Engineer: There is a cysteine at the end of a helix in this target, just past a pair of acidic residues. How does a nanobody meet it? The protein is an HhH-GPD domain-containing protein from Halobacteria.

The target sequence is: MNSSLPFGNTSVCVNTIESLVDSEQAVSQANKGNVDQPEKRIQRFIEAIPELLDWLEDCGRSYPWRETTDPWEVYLAEILLQRTRGDAVEKIYSDVLQKFPDPDALARTSEGEIEDLVRSLGFVNHRTRTLADVGKIFTEEFNGEIPDSVEELKKPWRVGDYSARATQLFARGQPMALVDANFARVIGRILGYEMPSQPHKSDDVYALLEALTPDDPDIARSFNLAILDLGAMVCTPKNPDCQSCPVNSACDYYDSNRSGDDSSSKESPK

The starting nanobody is: DVQLQESGGGLVQAGGSLRLSCAASGSFSSFAKTGWWRQAPGKEREFVARITKEGITRLADSVKGRFTISIDSAENTLALQMNRLKPEDTAVYYCFANKNNMYWGQGTQVTVSS

Structure prediction before any mutation:
Amino acid sequence: MNSSLPFGNTSVCVNTIESLVDSEQAVSQANKGNVDQPEKRIQRFIEAIPELLDWLEDCGRSYPWRETTDPWEVYLAEILLQRTRGDAVEKIYSDVLQKFPDPDALARTSEGEIEDLVRSLGFVNHRTRTLADVGKIFTEEFNGEIPDSVEELKKPWRVGDYSARATQLFARGQPMALVDANFARVIGRILGYEMPSQPHKSDDVYALLEALTPDDPDIARSFNLAILDLGAMVCTPKNPDCQSCPVNSACDYYDSNRSGDDSSSKESPK
Amino acid sequence: DVQLQESGGGLVQAGGSLRLSCAASGSFSSFAKTGWWRQAPGKEREFVARITKEGITRLADSVKGRFTISIDSAENTLALQMNRLKPEDTAVYYCFANKNNMYWGQGTQVTVSS
């Protein structure tokens, strides 16, 4: 039976997560976001991580860029994913990899040819310019190879922290925090953390998510993919499906919206 | 937009069998994962089973050995064969499918009487 190995030894799994997460720092950072009862909230979240990982395995999305550890292939996926849907990128990803197997291939390709290949994704002028700049910089400054550090990965035009960190995490196994609108929304709702208007620019938000990210390559990868998929499919911006959320038992948002006071959900006398 | 519709629910005696089906407005081969969740009265919705487009299955421990999940590509239906049913299996059963979004059916009632 292919599923005979138990993820269901949850007490052992919880203890493993507890040993990999910086709970003291997570509580300290939660206070900065005005989390109510931060020690209890952080502990409940940590205890829910095994269920979150099981949910990813059972219900998570599948994409070809999740099946590779090649940093170049992951980096290209992250650029293609900027301001577009995963299903749109999936349709062209194999063609992009065949056309651009390395930075030198990209540098030798005209902007017109790059544009034609990525046109279906929209954001075409920015995406084309970014790809052309990647080819140029990695060829001229990094010997035609993808560089090793976040700072070097961010050198091309409009490549930011998220894309660079995602490359290091997913391809190179570096347990790094990812911060975007989805991560901020999901984590903010679960913890009751008051997110700033631009979470991806907040050192405090990065420190929170770094403290919560389990310090193991495979677990960190799965944790981050699970938060992404939760935000995309369950904990959506409007009308989140909290009843199907694997971590609703640890969630401040769910607790608050299940109040026994149903005046907001009942017909008022009029 | 994807529409899912369950069928095959009903009343059955303990120890009996039911076969649930789910039809989709689109092809099941276009979804990464499809499967079943259930919700008993007064309880949270819980995972039952899922199958990937490659045919890899996973079932909840509570139903292993009793339930089987399959896709009939020719009929474009997802099925859940439920054998040796117990009163604890009484619930509304929901079909799900995912790609970029998670889609749910309206649910079908399964009642297992003692």

Analyst: That is the target's Cys59, and the binder surrounds it with framework Trp37 and CDR3 residues Phe96 and Met102. Next door, the target's Glu57 and Asp58 form salt bridges with binder Arg50 and Arg58, respectively. Numbering runs sequentially along each chain rather than by an antibody scheme. All the structures and effects here are computed, with each design judged at its predicted interface, and none is measured.

Engineer: What does Lys99Arg do in the binder's CDR3?

Analyst: The predicted effect is positive, and this variant becomes the running best. Lys99 only grazes the target's Arg61, Tyr63 and Asp87. Arginine keeps the positive charge and still brushes Arg61 and Tyr63, but no longer Asp87. These faint contacts don't explain the gain.

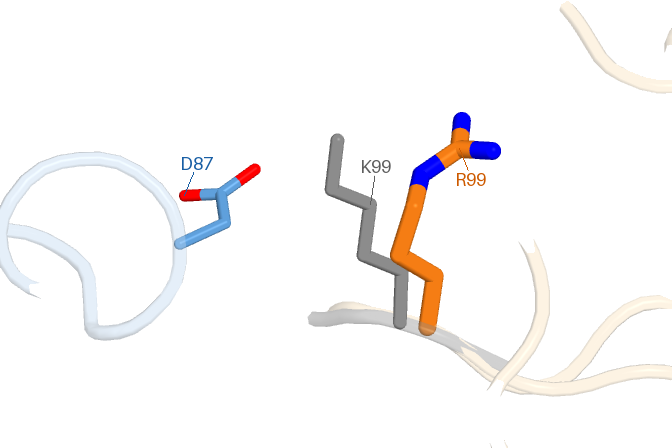
Lys99Arg near target Asp87, with the old side chain in gray, the new one in orange and the target in blue. In every panel, a dashed line is a polar contact in that particular model; the description keeps to bonds found in a majority of the models.

Engineer: What about Ala32Arg/Arg50Lys/Asn101Ser?

Analyst: That is expected to hurt badly, and no reliable pose emerges. In the running best, Ala32 of CDR1 rests on target Ser62, while Asn101 of CDR3 skims target Ala232 and Met233. Arg50 of CDR2 holds the target's Glu57 by both side chain and backbone and lies against Asp58. Lysine keeps the charge but lacks arginine's broad hydrogen-bonding head, which may matter, though the other swaps could also be responsible.

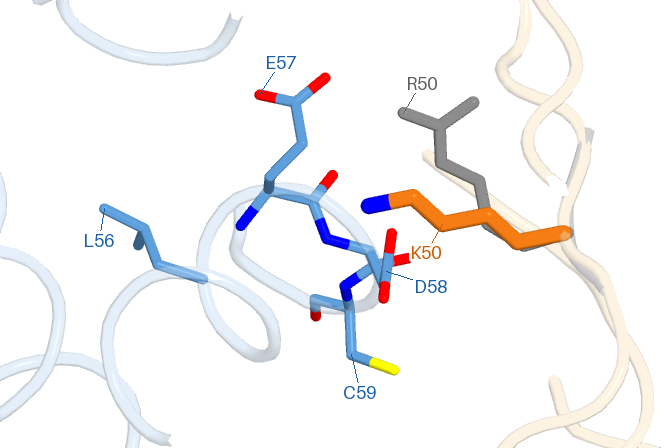
Arg50Lys overlaid on the earlier design's pose, beside target Leu56, Glu57, Asp58 and Cys59.

Engineer: And Ala32Tyr/Arg50His?

Analyst: It is computed to be strongly unfavorable compared with the running best, with no dependable placement on the target. Histidine is shorter and mostly neutral, so it probably cannot replace the salt bridge to target Glu57. Tyrosine also puts a large ring where a methyl group meets target Ser62. Either could be the cause.

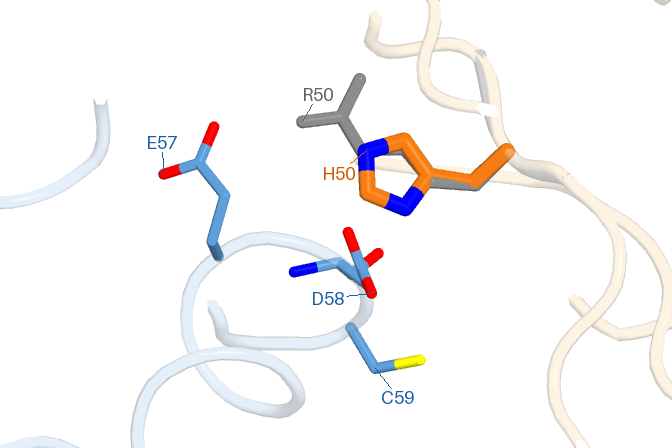
Arg50His placed on the earlier design's pose, with target Glu57, Asp58 and Cys59.

Engineer: How does Arg50Phe/Arg58His/Phe96Tyr fare?

Analyst: It is predicted to destabilize the complex greatly, leaving the binding mode uncertain. Both CDR2 arginines go, and with them the charges that pair with the target's Glu57 and Asp58. Tyrosine meanwhile adds a hydroxyl to the ring that touches target Cys59. Lost charge pairing is a plausible reason, but it isn't isolated.

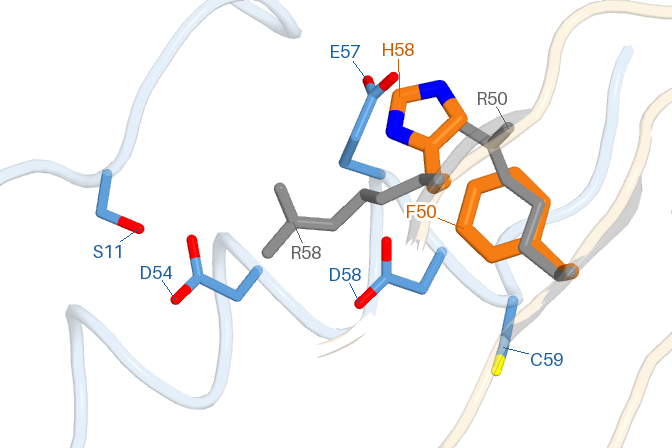
Arg58His and Arg50Phe superimposed on the earlier design's pose, near target Asp54, Glu57, Asp58 and Cys59.

Engineer: What happens with Arg58Tyr/Arg99Lys/Met102Trp?

Analyst: The predicted effect is sharply negative, and the nanobody finds no convincing position. Tyrosine cannot form the salt bridge that binder Arg58 makes with target Asp58. Flexible Met102 fits against the target's Cys59 and Met233, where a rigid tryptophan might be too bulky. The return to Lys99 also undoes the earlier gain.

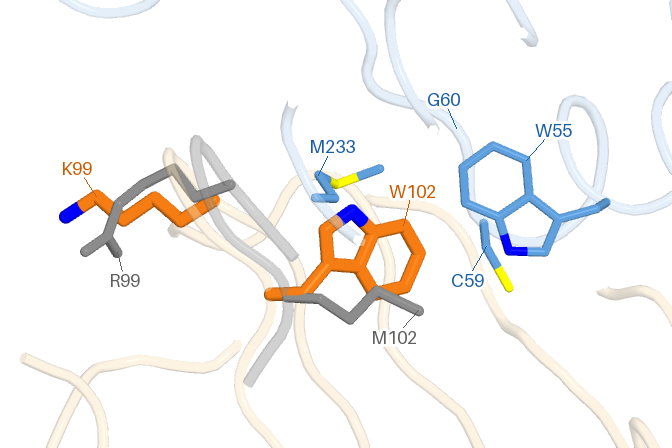
Met102Trp and Arg99Lys set onto the earlier design's pose, with target Trp55, Cys59, Gly60 and Met233.

Engineer: And Ala32Val/Phe96Asp?

Analyst: This variant is predicted to be very harmful, with no trustworthy pose. Aspartate replaces the ring against target Cys59 with a negative charge, likely costly in a greasy spot near the target's own acids. Valine may also crowd target Ser62, so the blame can't be assigned.

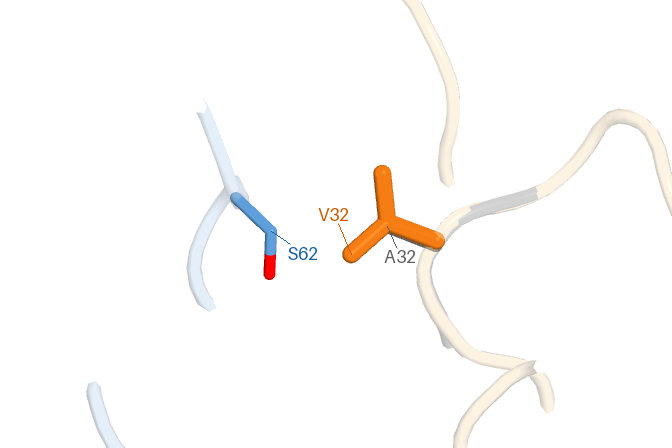
Ala32Val overlaid on the earlier design's pose, next to target Ser62.

Engineer: What comes of Arg58His/Arg99Met/Met102Val?

Analyst: It is expected to hurt a great deal, and the pose is unresolved. Histidine presumably gives up the salt bridge to target Asp58, and valine has less reach than methionine toward target Cys59 and Met233. Met99 removes another positive charge, at a position that only brushes the target. Their separate costs are unknown.

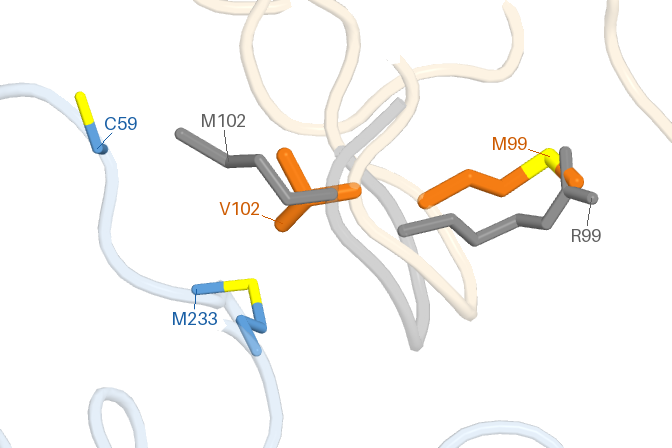
Met102Val and Arg99Met placed on the earlier design's pose, with target Cys59 and Met233.

Engineer: What about Asn98Val/Arg99Lys/Asn100His, all in CDR3?

Analyst: Together they are predicted to stabilize the complex greatly, and all are carried into the new running best. Asn98 hydrogen-bonds to the target backbone at Cys59 and Gly60, whereas valine nestles against target Cys59, Arg61 and Met233. His100 lies against target Asp87, as the asparagine does, and Lys99 just grazes target Arg61.

Elsewhere, binder Arg50 gains a salt bridge to target Asp58 but loses its hydrogen bond to the Glu57 backbone. Binder Lys33 loses its bonds to the target backbone at Leu56 and Glu57. Better nonpolar packing may outweigh those losses, though no single swap can take the credit.

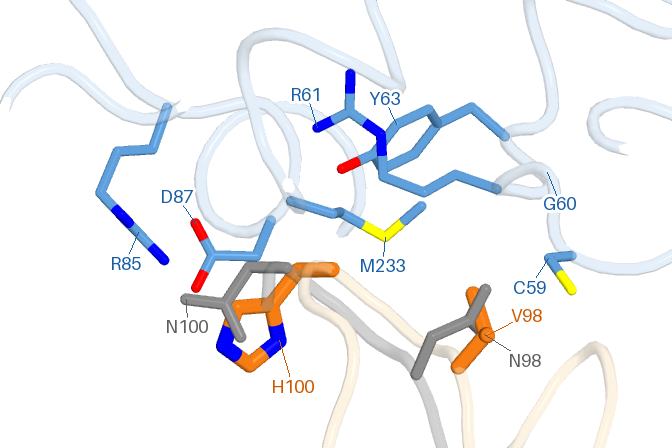
Asn98Val and Asn100His among target Cys59, Gly60, Arg61, Tyr63, Asp87 and Met233.

Engineer: How does Phe31Leu/Thr34Val/Asn101Ser compare with that?

Analyst: It is predicted to be harmless but no real help, so the running best stays. Binder positions 31 and 34, in CDR1, make no lasting contact with the target before or after. Ser101 brushes target Met233 and no longer Ala232. The backbone hydrogen bonds just lost by binder Lys33 and Arg50 return, which suggests that restoring them is not enough to improve a design.

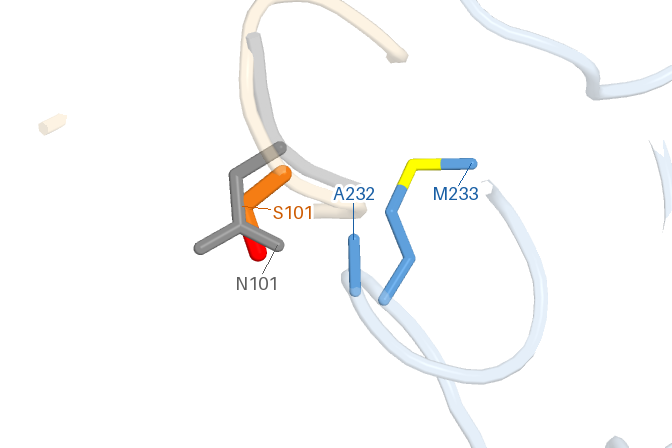
Asn101Ser beside target Ala232 and Met233.

Engineer: And Lys33Ile/Arg58Ala?

Analyst: That pair is computed to be highly unfavorable, and no credible pose remains. Lys33 of CDR1 lies along the target's Asp58 and Cys59 and hydrogen-bonds to the Gly60 backbone, which isoleucine's side chain cannot do. Alanine removes the binder's Arg58 salt bridge to target Asp58. The design probably suffers from losing positive charge at an acidic helix end, through either swap or both.

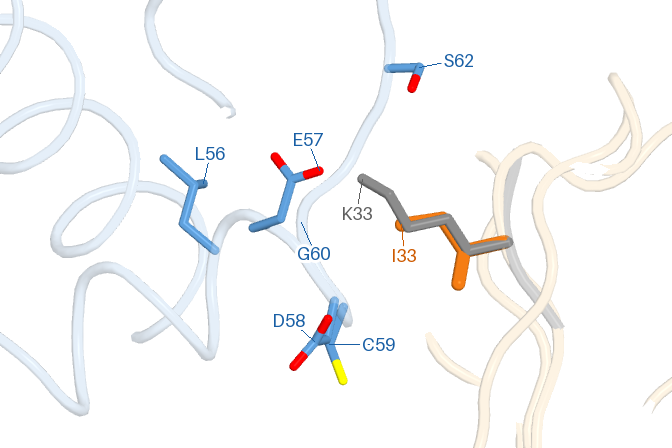
Lys33Ile superimposed on the earlier design's pose, with target Leu56 through Gly60 and Ser62.

Engineer: What does Phe28Leu/Asn101Glu do?

Analyst: It is expected to help, and the running best takes on both swaps. Neither residue at binder position 28, in CDR1, touches the target steadily, and Glu101 only skims target Met233. Binder Lys33 regains its bonds to the target backbone at Leu56 and Glu57, and framework Arg45 now meets target Ser244. The benefit may be indirect, since the swapped residues' own contacts don't account for it.

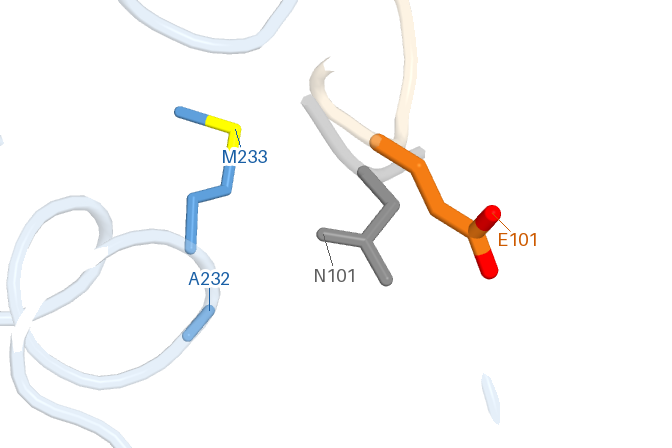
Asn101Glu near target Ala232 and Met233.

Engineer: What about Lys33Arg/Phe96Pro/Met102Pro?

Analyst: The predicted effect is severely negative, without a dependable pose. Binder Lys33 reaches the target backbone at Leu56, Glu57 and Gly60, and arginine's wider head may not fit there. The prolines replace side chains that cover target Cys59. Because proline restricts the backbone and has no amide hydrogen, they could also distort CDR3.

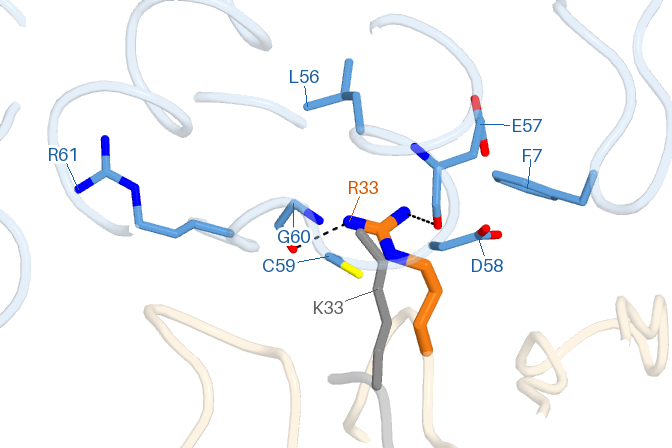
Lys33Arg with target Phe7 and Leu56 through Arg61.

Engineer: And Met102Pro alone?

Analyst: It is predicted to be harmful relative to the running best, though less drastically. Methionine touches both Cys59 and Met233 of the target, while proline keeps only Met233. Lost cover over the cysteine is a likely reason, perhaps with backbone strain. The previous variant's much larger drop therefore seems to need its other swaps too.

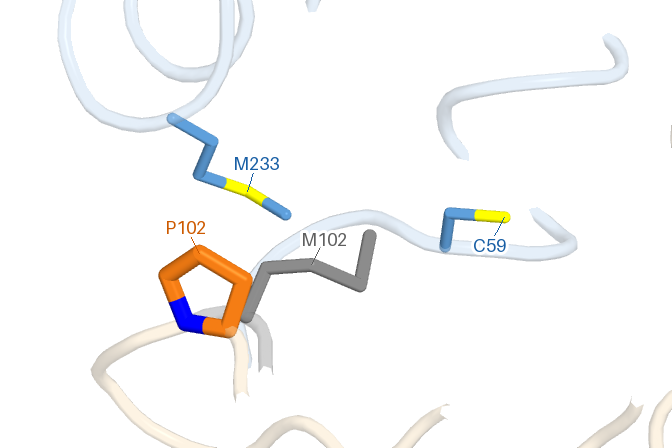
Met102Pro beside target Cys59 and Met233.

Engineer: How about Lys53Ser/Met102Pro?

Analyst: This is computed to be unfavorable too. Binder position 53, in CDR2, has no stable target contact as lysine or serine. Pro102 again keeps target Met233 and misses Cys59, so the proline probably explains the loss, and the serine doesn't rescue it.

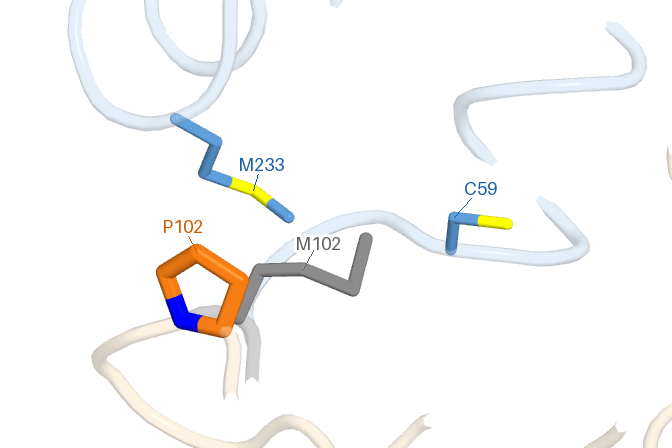
Met102Pro in the variant that also carries Lys53Ser, with target Cys59 and Met233.

Engineer: Which design is best overall?

Analyst: The one carrying Phe28Leu/Asn98Val/Asn100His/Asn101Glu, with position 99 back to its original lysine. It is predicted to be far more favorable than the start, and its modelled interface is well defined.

Its sequence is: DVQLQESGGGLVQAGGSLRLSCAASGSLSSFAKTGWWRQAPGKEREFVARITKEGITRLADSVKGRFTISIDSAENTLALQMNRLKPEDTAVYYCFAVKHEMYWGQGTQVTVSS

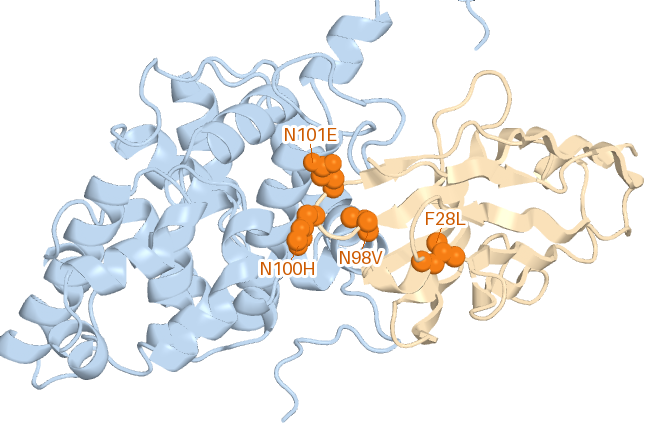
The whole final complex, with the target in pale blue, the binder in pale orange and side chains that differ from the start as orange spheres.

Engineer: So what does this target want from a binder?

Analyst: The predictions favor nonpolar cover over target Cys59, supplied by binder Trp37, Phe96, Val98 and Met102, with the last two also reaching target Met233. They favor positive side chains at the acidic helix end: binder Arg50 and Arg58 for the target's Glu57 and Asp58, and Lys33 for the nearby backbone.

Polar contacts complete the final model. Binder Lys99 and His100 engage target Glu90 and the Ser62 backbone. Framework Gln39, Glu44 and Arg45 add contacts among target Gln243, Ser244 and Tyr254, though no variant tests those positions.

The clearest thing to avoid is proline at binder position 102. The predictions also disfavor replacing Lys33, Arg50, Arg58 or Phe96, or enlarging Ala32, but that evidence comes only from combined swaps. Binder positions with little or no target contact, such as 28, 31, 34 and 101, appear to leave more freedom.